Scientist: A tryptophan sits among other aromatic side chains at this site on a bacterial peptidyl-prolyl cis-trans isomerase, and the binder is a nanobody.

The target is: MTQLNTGPTDDQQITDPGAIDDDASSEFTETTSGLKYRVLRKGDGAMPAASDSVEVHYKGWLEDGSIFDSSYRRGETISFPLSGVIPGWTEGMQLVGQGGMIELQIPSDLGYGPRGMPPVIPGGATLQFLVELFDVK

The starting nanobody is: EVQLVESGGGVVQPGGSLRLSCAASGSTLTRYSMYWYRQAAGIERELIATILTPGRIYYVDSVKGRFTISRDNSENTMYLQMNSLRAEDTGLYYCAAGLLPRSESSYYWGQGTLVTVSS

This is the structural model for those sequences.
């Protein structure tokens, strides 16, 4: 089995992501939108709908491994309405059940586009996210 | 939820300085990445400065060295110190709060404060 991990870490994390399933696939699946994902831990609870809010731990990074945001640095979960996030999150969070963990590779068309959010997110950037889903509201 | 109110805009001559304030209520501003945007007439809103939640600060090149973003956690207020102002800095300045997986339209936005740089 290919070794899986929960993405890059930094010395500012207060807590760590939970365990990966022993049988999690190392390969990404590409959806028709171009989103790539892999489920690192299957949840056994509800899967979100696009109209739901999700309570998560998450971190995001660029292709060079630099982390641009992380709830693990704050030590607290946070909730996002799936109607108010980038399209890659809206689609991606519907692919994992409550209690699960998903890794997303979000092409710029499903993220911040050719403009990005400079100087933080370069134009055309692919975004990497690790997301642990705690609750669907 | 957080409410944001900008202040400190006004009319200033080229080379002058202004300090903008963004007062937050309803939540502490340290829970959010905080942003300054500006919008000149007929142009799309431009992100110019940010403090990310881990405290990292970014500027676009056009303001780097002239503008300084800061915050005072005891006052729950973010500031933008603008020095060496130029005519092209004229516009509405907005503060915003949000975390990056949110779309910009879903950030919390202030009402804007007008900065006019003219002789």
């Amino acid at each position: 089995m290919t070794q899986l991990n929960t993405g890059p870490t930094d010395d500012q994390q207060i807590t760590d992501p939970g365990a990966i399933d022993d049988d999690a696939s190392s390969e990404f699946t590409e959806t028709t939108s171009g989103l790539k994902y892999r489920v690192l831990r299957k949840g056994d609870g509800a899967m979100p709908a696009a109209s739901d809010s999700v309570e998560v731990h998450y971190k995001g990074w660029l292709e060079d491994g630099s982390i641009f945001d992380s709830s693990y640095r704050r030590g607290e979960t946070i909730s996002f309405p799936l109607s108010g996030v980038i399209p890659g999150w809206t689609e991606g969070m519907q692919l994992v059940g409550q209690g699960g963990m998903i890794e997303l590779q979000i092409p710029s068309d499903l993220g911040y586009g050719p403009r990005g959010m400079p100087p933080v997110i370069p134009g055309g950037a692919t975004l990497q996210f690790l997301v642990e889903l705690f609750d669907v509201k | 939820e957080v409410q944001l109110v900008e202040s400190g805009g006004g009319v200033v001559q080229p080379g002058g300085s202004l300090r903008l304030s963004c007062a937050a209520s309803g939540s502490t501003l340290t829970r959010y990445s905080m942003y300054w945007y500006r919008q000149a007439a007929g142009i799309e809103r431009e992100l110019i400065a940010t403090i990310l939640t881990p405290g990292r600060i970014y500027y676009v090149d056009s303001v780097k060295g002239r503008f300084t973003i800061s915050r005072d956690n005891s006052e729950n207020t973010m500031y933008l110190q603008m020095n060496s102002l130029r005519a092209e800095d004229t516009g509405l300045y907005y503060c915003a709060a949000g975390l990056l997986p949110r779309s910009e339209s879903s950030y919390y936005w202030g009402q804007g404060t007008l900065v006019t740089v003219s002789s």

Numbering runs sequentially along each chain. How do they meet?

Colleague: Every structure and outcome here is a computed prediction, with no measurement behind it. The binder's CDR3 reaches that tryptophan, W89, while its CDR2 and framework lie against the target loop spanning R115 to V120. Each mutant is compared with the parent, the best design so far.

Scientist: Is the nanobody with P to R at position 101 predicted to be the better binder?

Colleague: No, predicted far worse. The proline nestles among target Y58, F80, W89 and F129, with a backbone hydrogen bond to I86. The arginine mutant cannot be placed reliably; a long, charged side chain probably suits this aromatic pocket poorly.

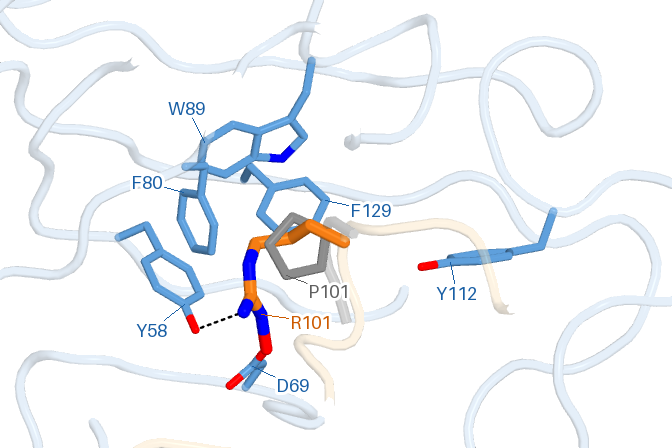
P to R at position 101, with the old side chain gray, the new orange, and target residues including F80, W89 and F129 blue. Here and below, any dashes link polar atoms that lie close in one sampled model; some don't hold up in repeat predictions, and the text doesn't count them.

Scientist: Tell me what R to M at position 56 does to affinity.

Colleague: Predicted affinity is about unchanged. Methionine removes a CDR2 positive charge from beside target R73 but finds no lasting partner, and the salt bridge from binder E44 to target R115 is among the contacts lost.

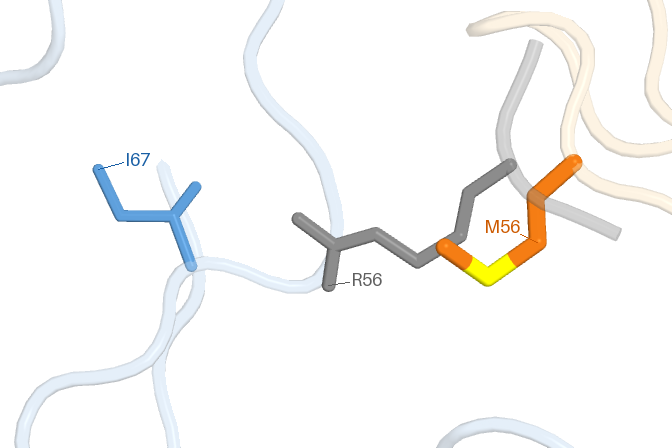
R to M at position 56, with target I67.

Scientist: Does R to P at position 102 make a weaker or stronger partner?

Colleague: Weaker, the prediction suggests. This CDR3 arginine rests on target F80 and P81, and its backbone hydrogen bonds to Y112. The mutant's placement is uncertain, though proline may restrict the loop unfavorably.

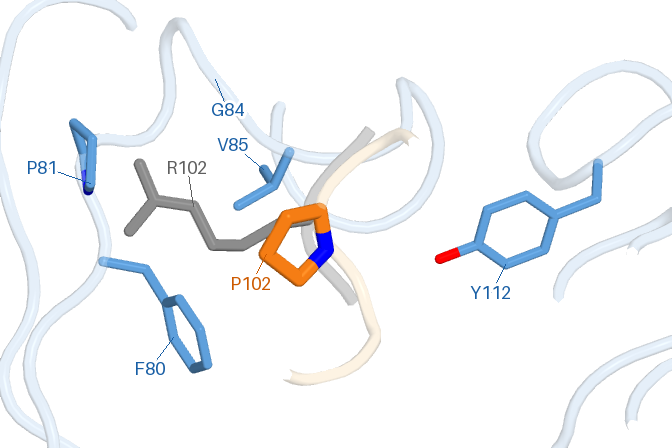
R to P at position 102, with target F80, P81 and Y112.

Scientist: Is S to N at position 103 expected to bind better?

Colleague: No, comparably. The backbone hydrogen bond to target G84 survives, while serine's additional bond to that residue goes, apparently at little cost.

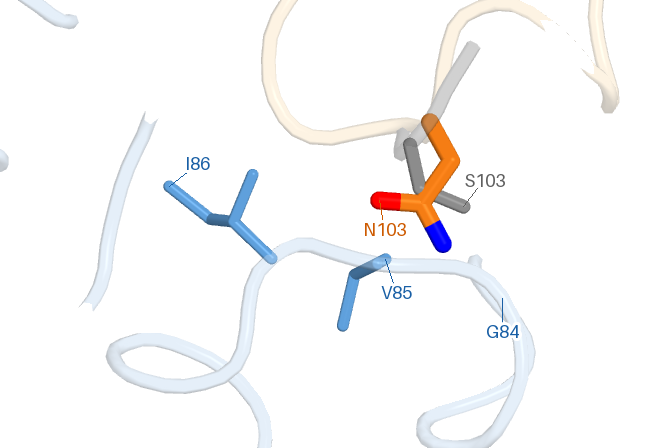
S to N at position 103, with target G84, V85 and I86.

Scientist: What does Y to F at position 59 do to affinity?

Colleague: It leaves modelled affinity much the same. Either ring at this CDR2 position only grazes target P119, so the hydroxyl seems dispensable.

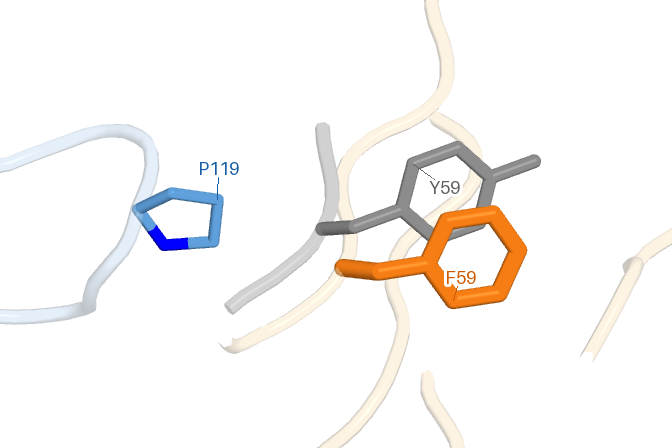
Y to F at position 59, with target P119.

Scientist: Weaker or stronger with S to D at position 106?

Colleague: Apparently neither, as computed. Aspartate stays against target G84 but gives up serine's hydrogen bond to it. A new bond from binder S103 to the target's V85 backbone may compensate.

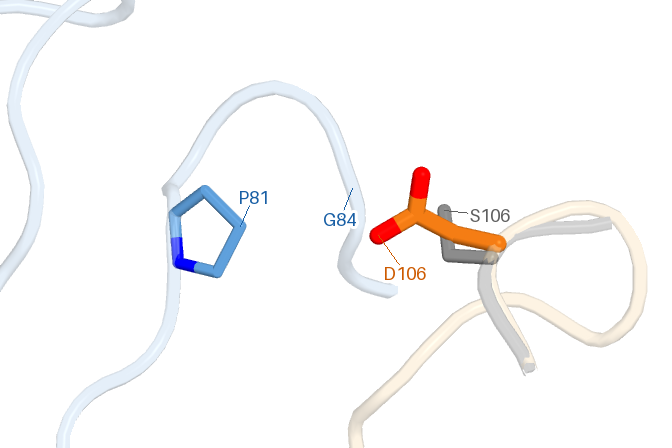
S to D at position 106, with target P81 and G84.

Scientist: Does R to I at position 31 make a better binder?

Colleague: No, predicted comparable. This CDR1 position is peripheral: arginine brushes target I78, and isoleucine brushes both I78 and R74.

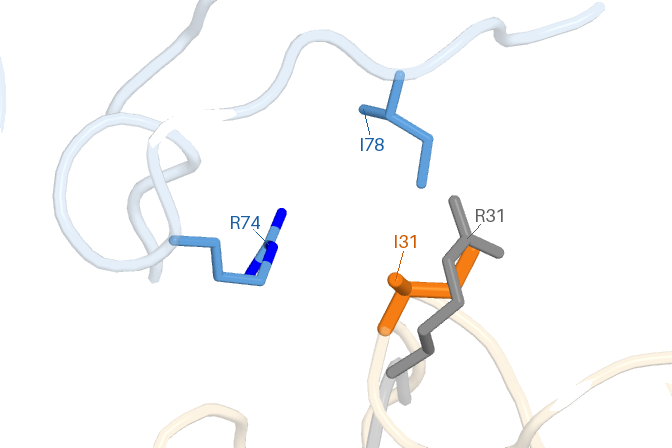
R to I at position 31, with target R74 and I78.

Scientist: Tell me what T to H at position 53 and L to K at position 99 do together.

Colleague: They leave predicted affinity about level. In CDR2, histidine forfeits threonine's hydrogen bonds to target D69 and R74. In CDR3, lysine keeps leucine's contact with target I78, loses F80 and brings positive charge near R74. Binder L100 and P101 gain contacts that may offset this, but the replacements cannot be judged separately.

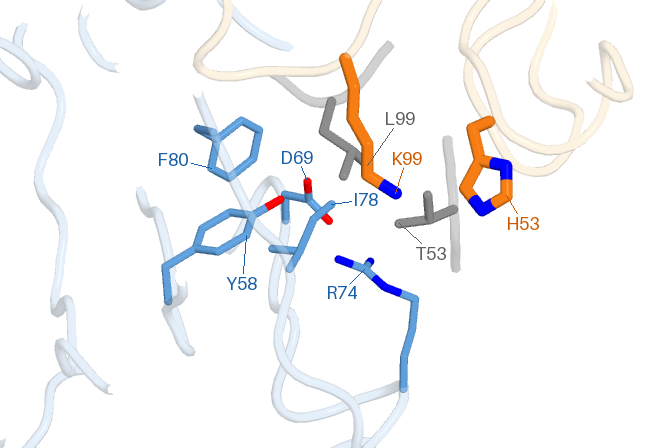
T to H at position 53 and L to K at position 99, with target D69, R74, I78 and F80.

Scientist: Is the mutant with L to N at position 99 a weaker or stronger partner?

Colleague: Stronger, by prediction, and it succeeds the starting design as parent. Leucine touches target I78 and F80, while asparagine here touches only F80. Binder L100 now leans on target Y112, and binder P101 on target V85 and I86, although each also loses a contact. Perhaps the smaller, polar residue lets the loop settle better.

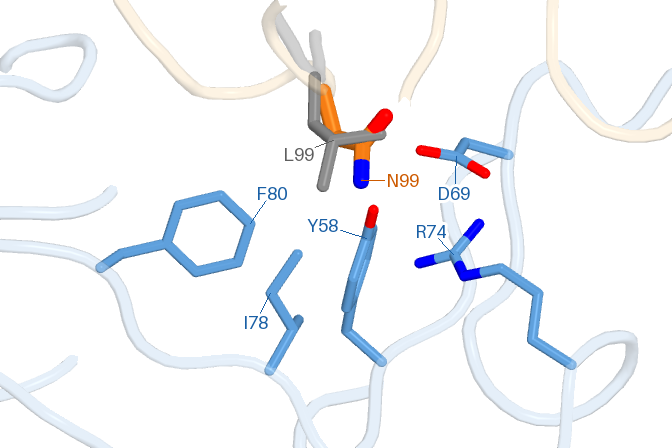
L to N at position 99, with target I78 and F80.

Scientist: From that parent, is N to K at position 99 predicted to bind better?

Colleague: No, far worse. Lysine reaches target I78 as well as F80 and forms a salt bridge with D69, but lies close to R74. Repulsion or bulk may outweigh those gains. The earlier lysine mutant has a second replacement and faces a lower-ranked parent, which may explain its milder outcome.

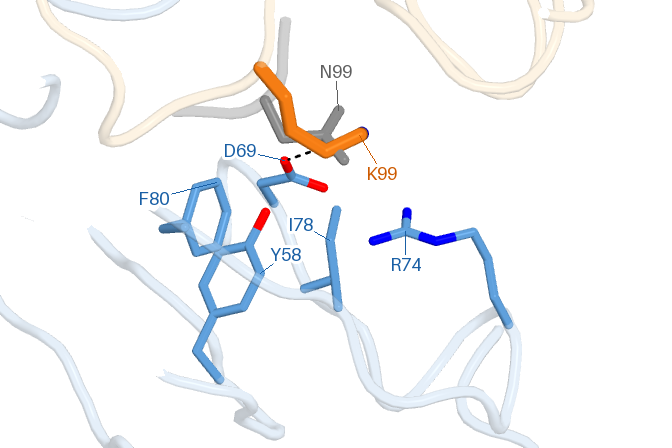
N to K at position 99, with target D69, R74, I78 and F80.

Scientist: What does R to F at position 102 do to affinity?

Colleague: It lowers predicted affinity. Phenylalanine preserves the contacts with target F80 and P81 and the backbone bond to Y112, so the contacts don't explain the drop.

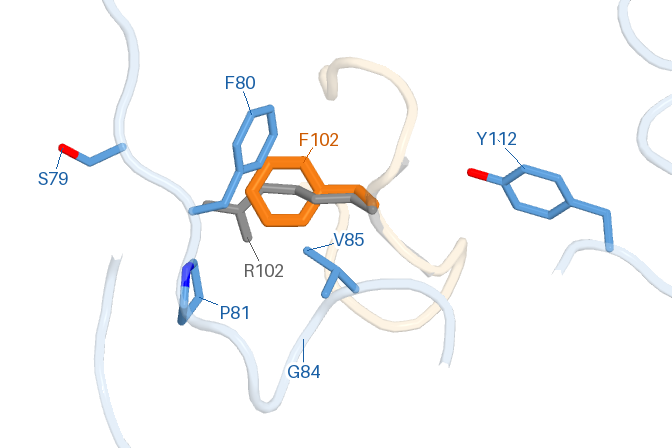
R to F at position 102, with target F80, P81 and Y112.

Scientist: Is S to Q at position 106 weaker or stronger?

Colleague: Neither, as modelled. Like aspartate, glutamine touches target G84 without serine's hydrogen bond, and binder S103 again picks up a bond to target V85.

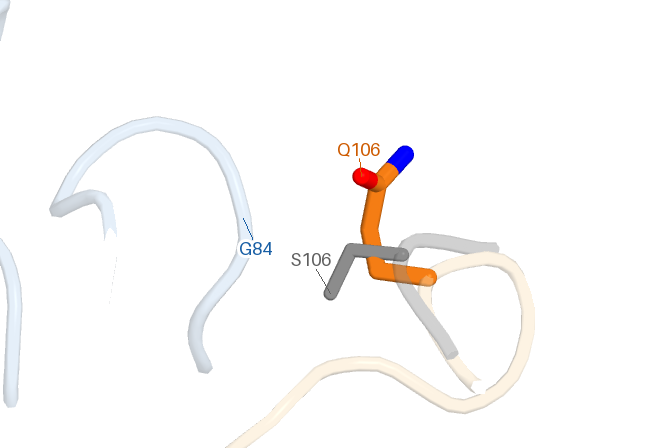
S to Q at position 106, with target G84.

Scientist: Do Y to L at position 58 and S to R at position 103 together give a better binder?

Colleague: Yes, predicted better, and both carry forward. Leucine keeps tyrosine's hold on target P119 and V120. Where serine bonds only to target G84, arginine retains the backbone pairing, adds hydrogen bonds to the S83 and V85 backbones, and lies along G84, V85 and I86. Its reach and hydrogen bond donors plausibly suit that loop, but neither replacement is tested alone.

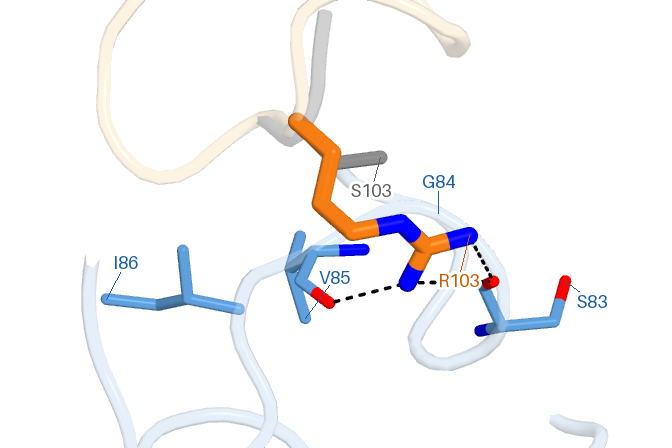
S to R at position 103, with target S83, G84, V85 and I86.

Scientist: Tell me what S to L at position 106 does.

Colleague: It leaves expected affinity about where it is. Leucine also rests on target G84 without the hydrogen bond, suggesting that this position tolerates varied chemistry.

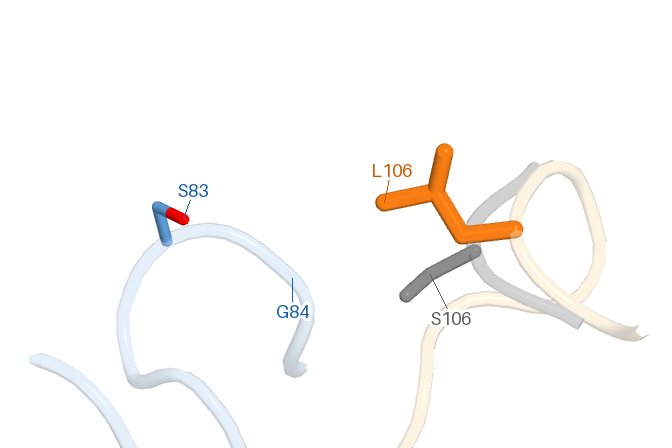
S to L at position 106, with target S83 and G84.

Scientist: Weaker or stronger with R to V at position 31 plus L to T at position 58?

Colleague: Weaker, it appears from the prediction. In this parent, binder R31 forms a salt bridge with target E76, which valine cannot make. Threonine only skims target P119 and V120, where leucine sits snugly. Either loss could matter.

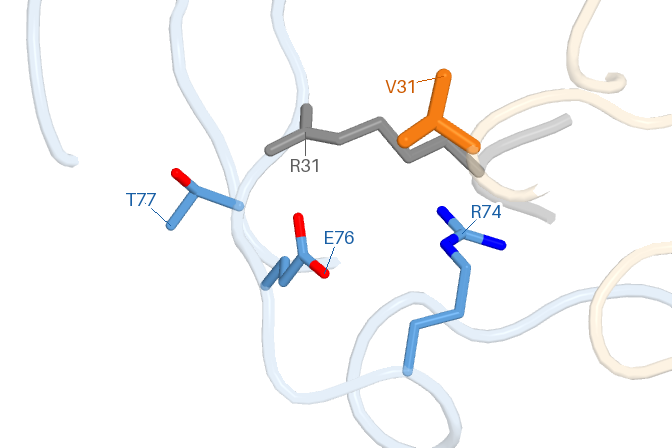
R to V at position 31, with target R74, E76 and T77.

Scientist: Is Y to F at position 59 predicted to bind better in this parent?

Colleague: No, comparably again. Both rings hardly reach target P119, and an added contact between binder V60 and that proline brings no evident benefit.

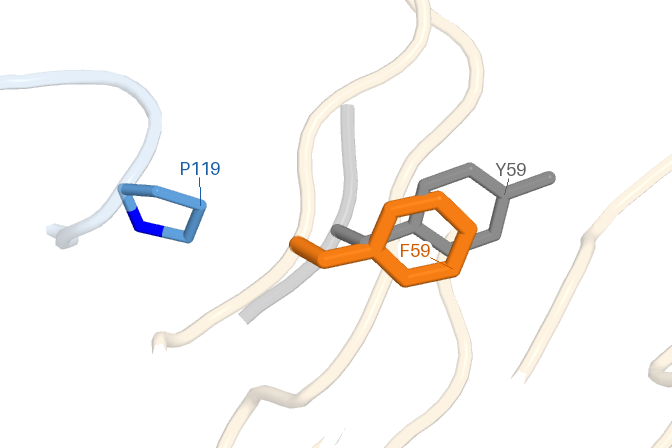
Y to F at position 59, with target P119.

Scientist: What does Y to F at position 107 do to affinity?

Colleague: It raises predicted affinity, making this the parent. Both CDR3 rings lie against target M117, and binder V60 gains contact with target P119, as it also does in the previous mutant. A less polar ring may suit the methionine, though the contacts don't settle the reason.

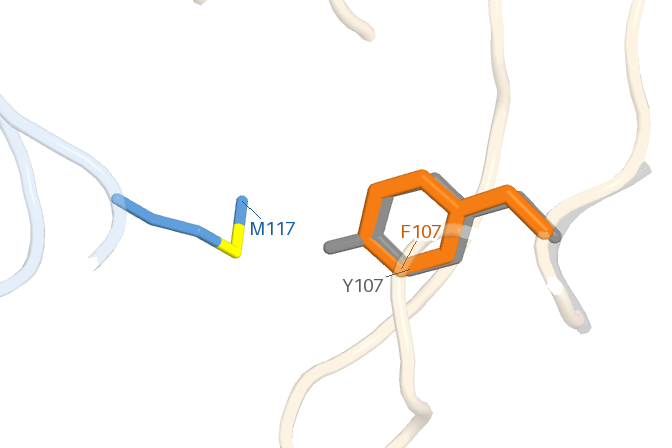
Y to F at position 107, with target M117.

Scientist: Which design ranks best overall?

Colleague: The one combining Y to L at position 58, L to N at position 99, S to R at position 103 and Y to F at position 107. It is predicted to be far better than the start, with a confidently modelled interface.

Its sequence is: EVQLVESGGGVVQPGGSLRLSCAASGSTLTRYSMYWYRQAAGIERELIATILTPGRILYVDSVKGRFTISRDNSENTMYLQMNSLRAEDTGLYYCAAGNLPRRESSFYWGQGTLVTVSS

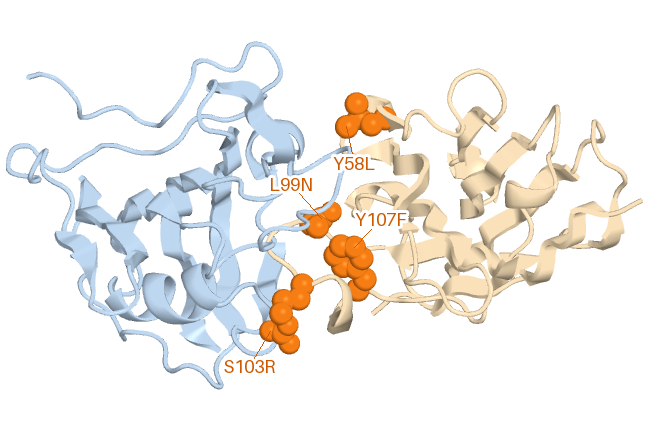
The final complex, with the target pale blue, the binder pale orange and side chains that differ from the start as orange spheres.

Scientist: So what does this target want from a binder?

Colleague: The predictions favor a CDR3 with a nonpolar tip: binder P101 against target F80, W89 and F129, and binder L100 against target F68, Y112, M117 and I121. Around that tip they favor a small, neutral asparagine at 99 and arginine at 102. Arginine at 103, bonding to the target's backbone, does well alongside leucine at 58. The target's M117, P119 and V120 appear to suit hydrophobic partners, including binder L58 and F107.

Binder positions 56, 59 and 106 tolerate the replacements tried. The predictions argue against arginine at 101, lysine in place of N99, proline or phenylalanine at 102, and valine at 31 combined with threonine at 58.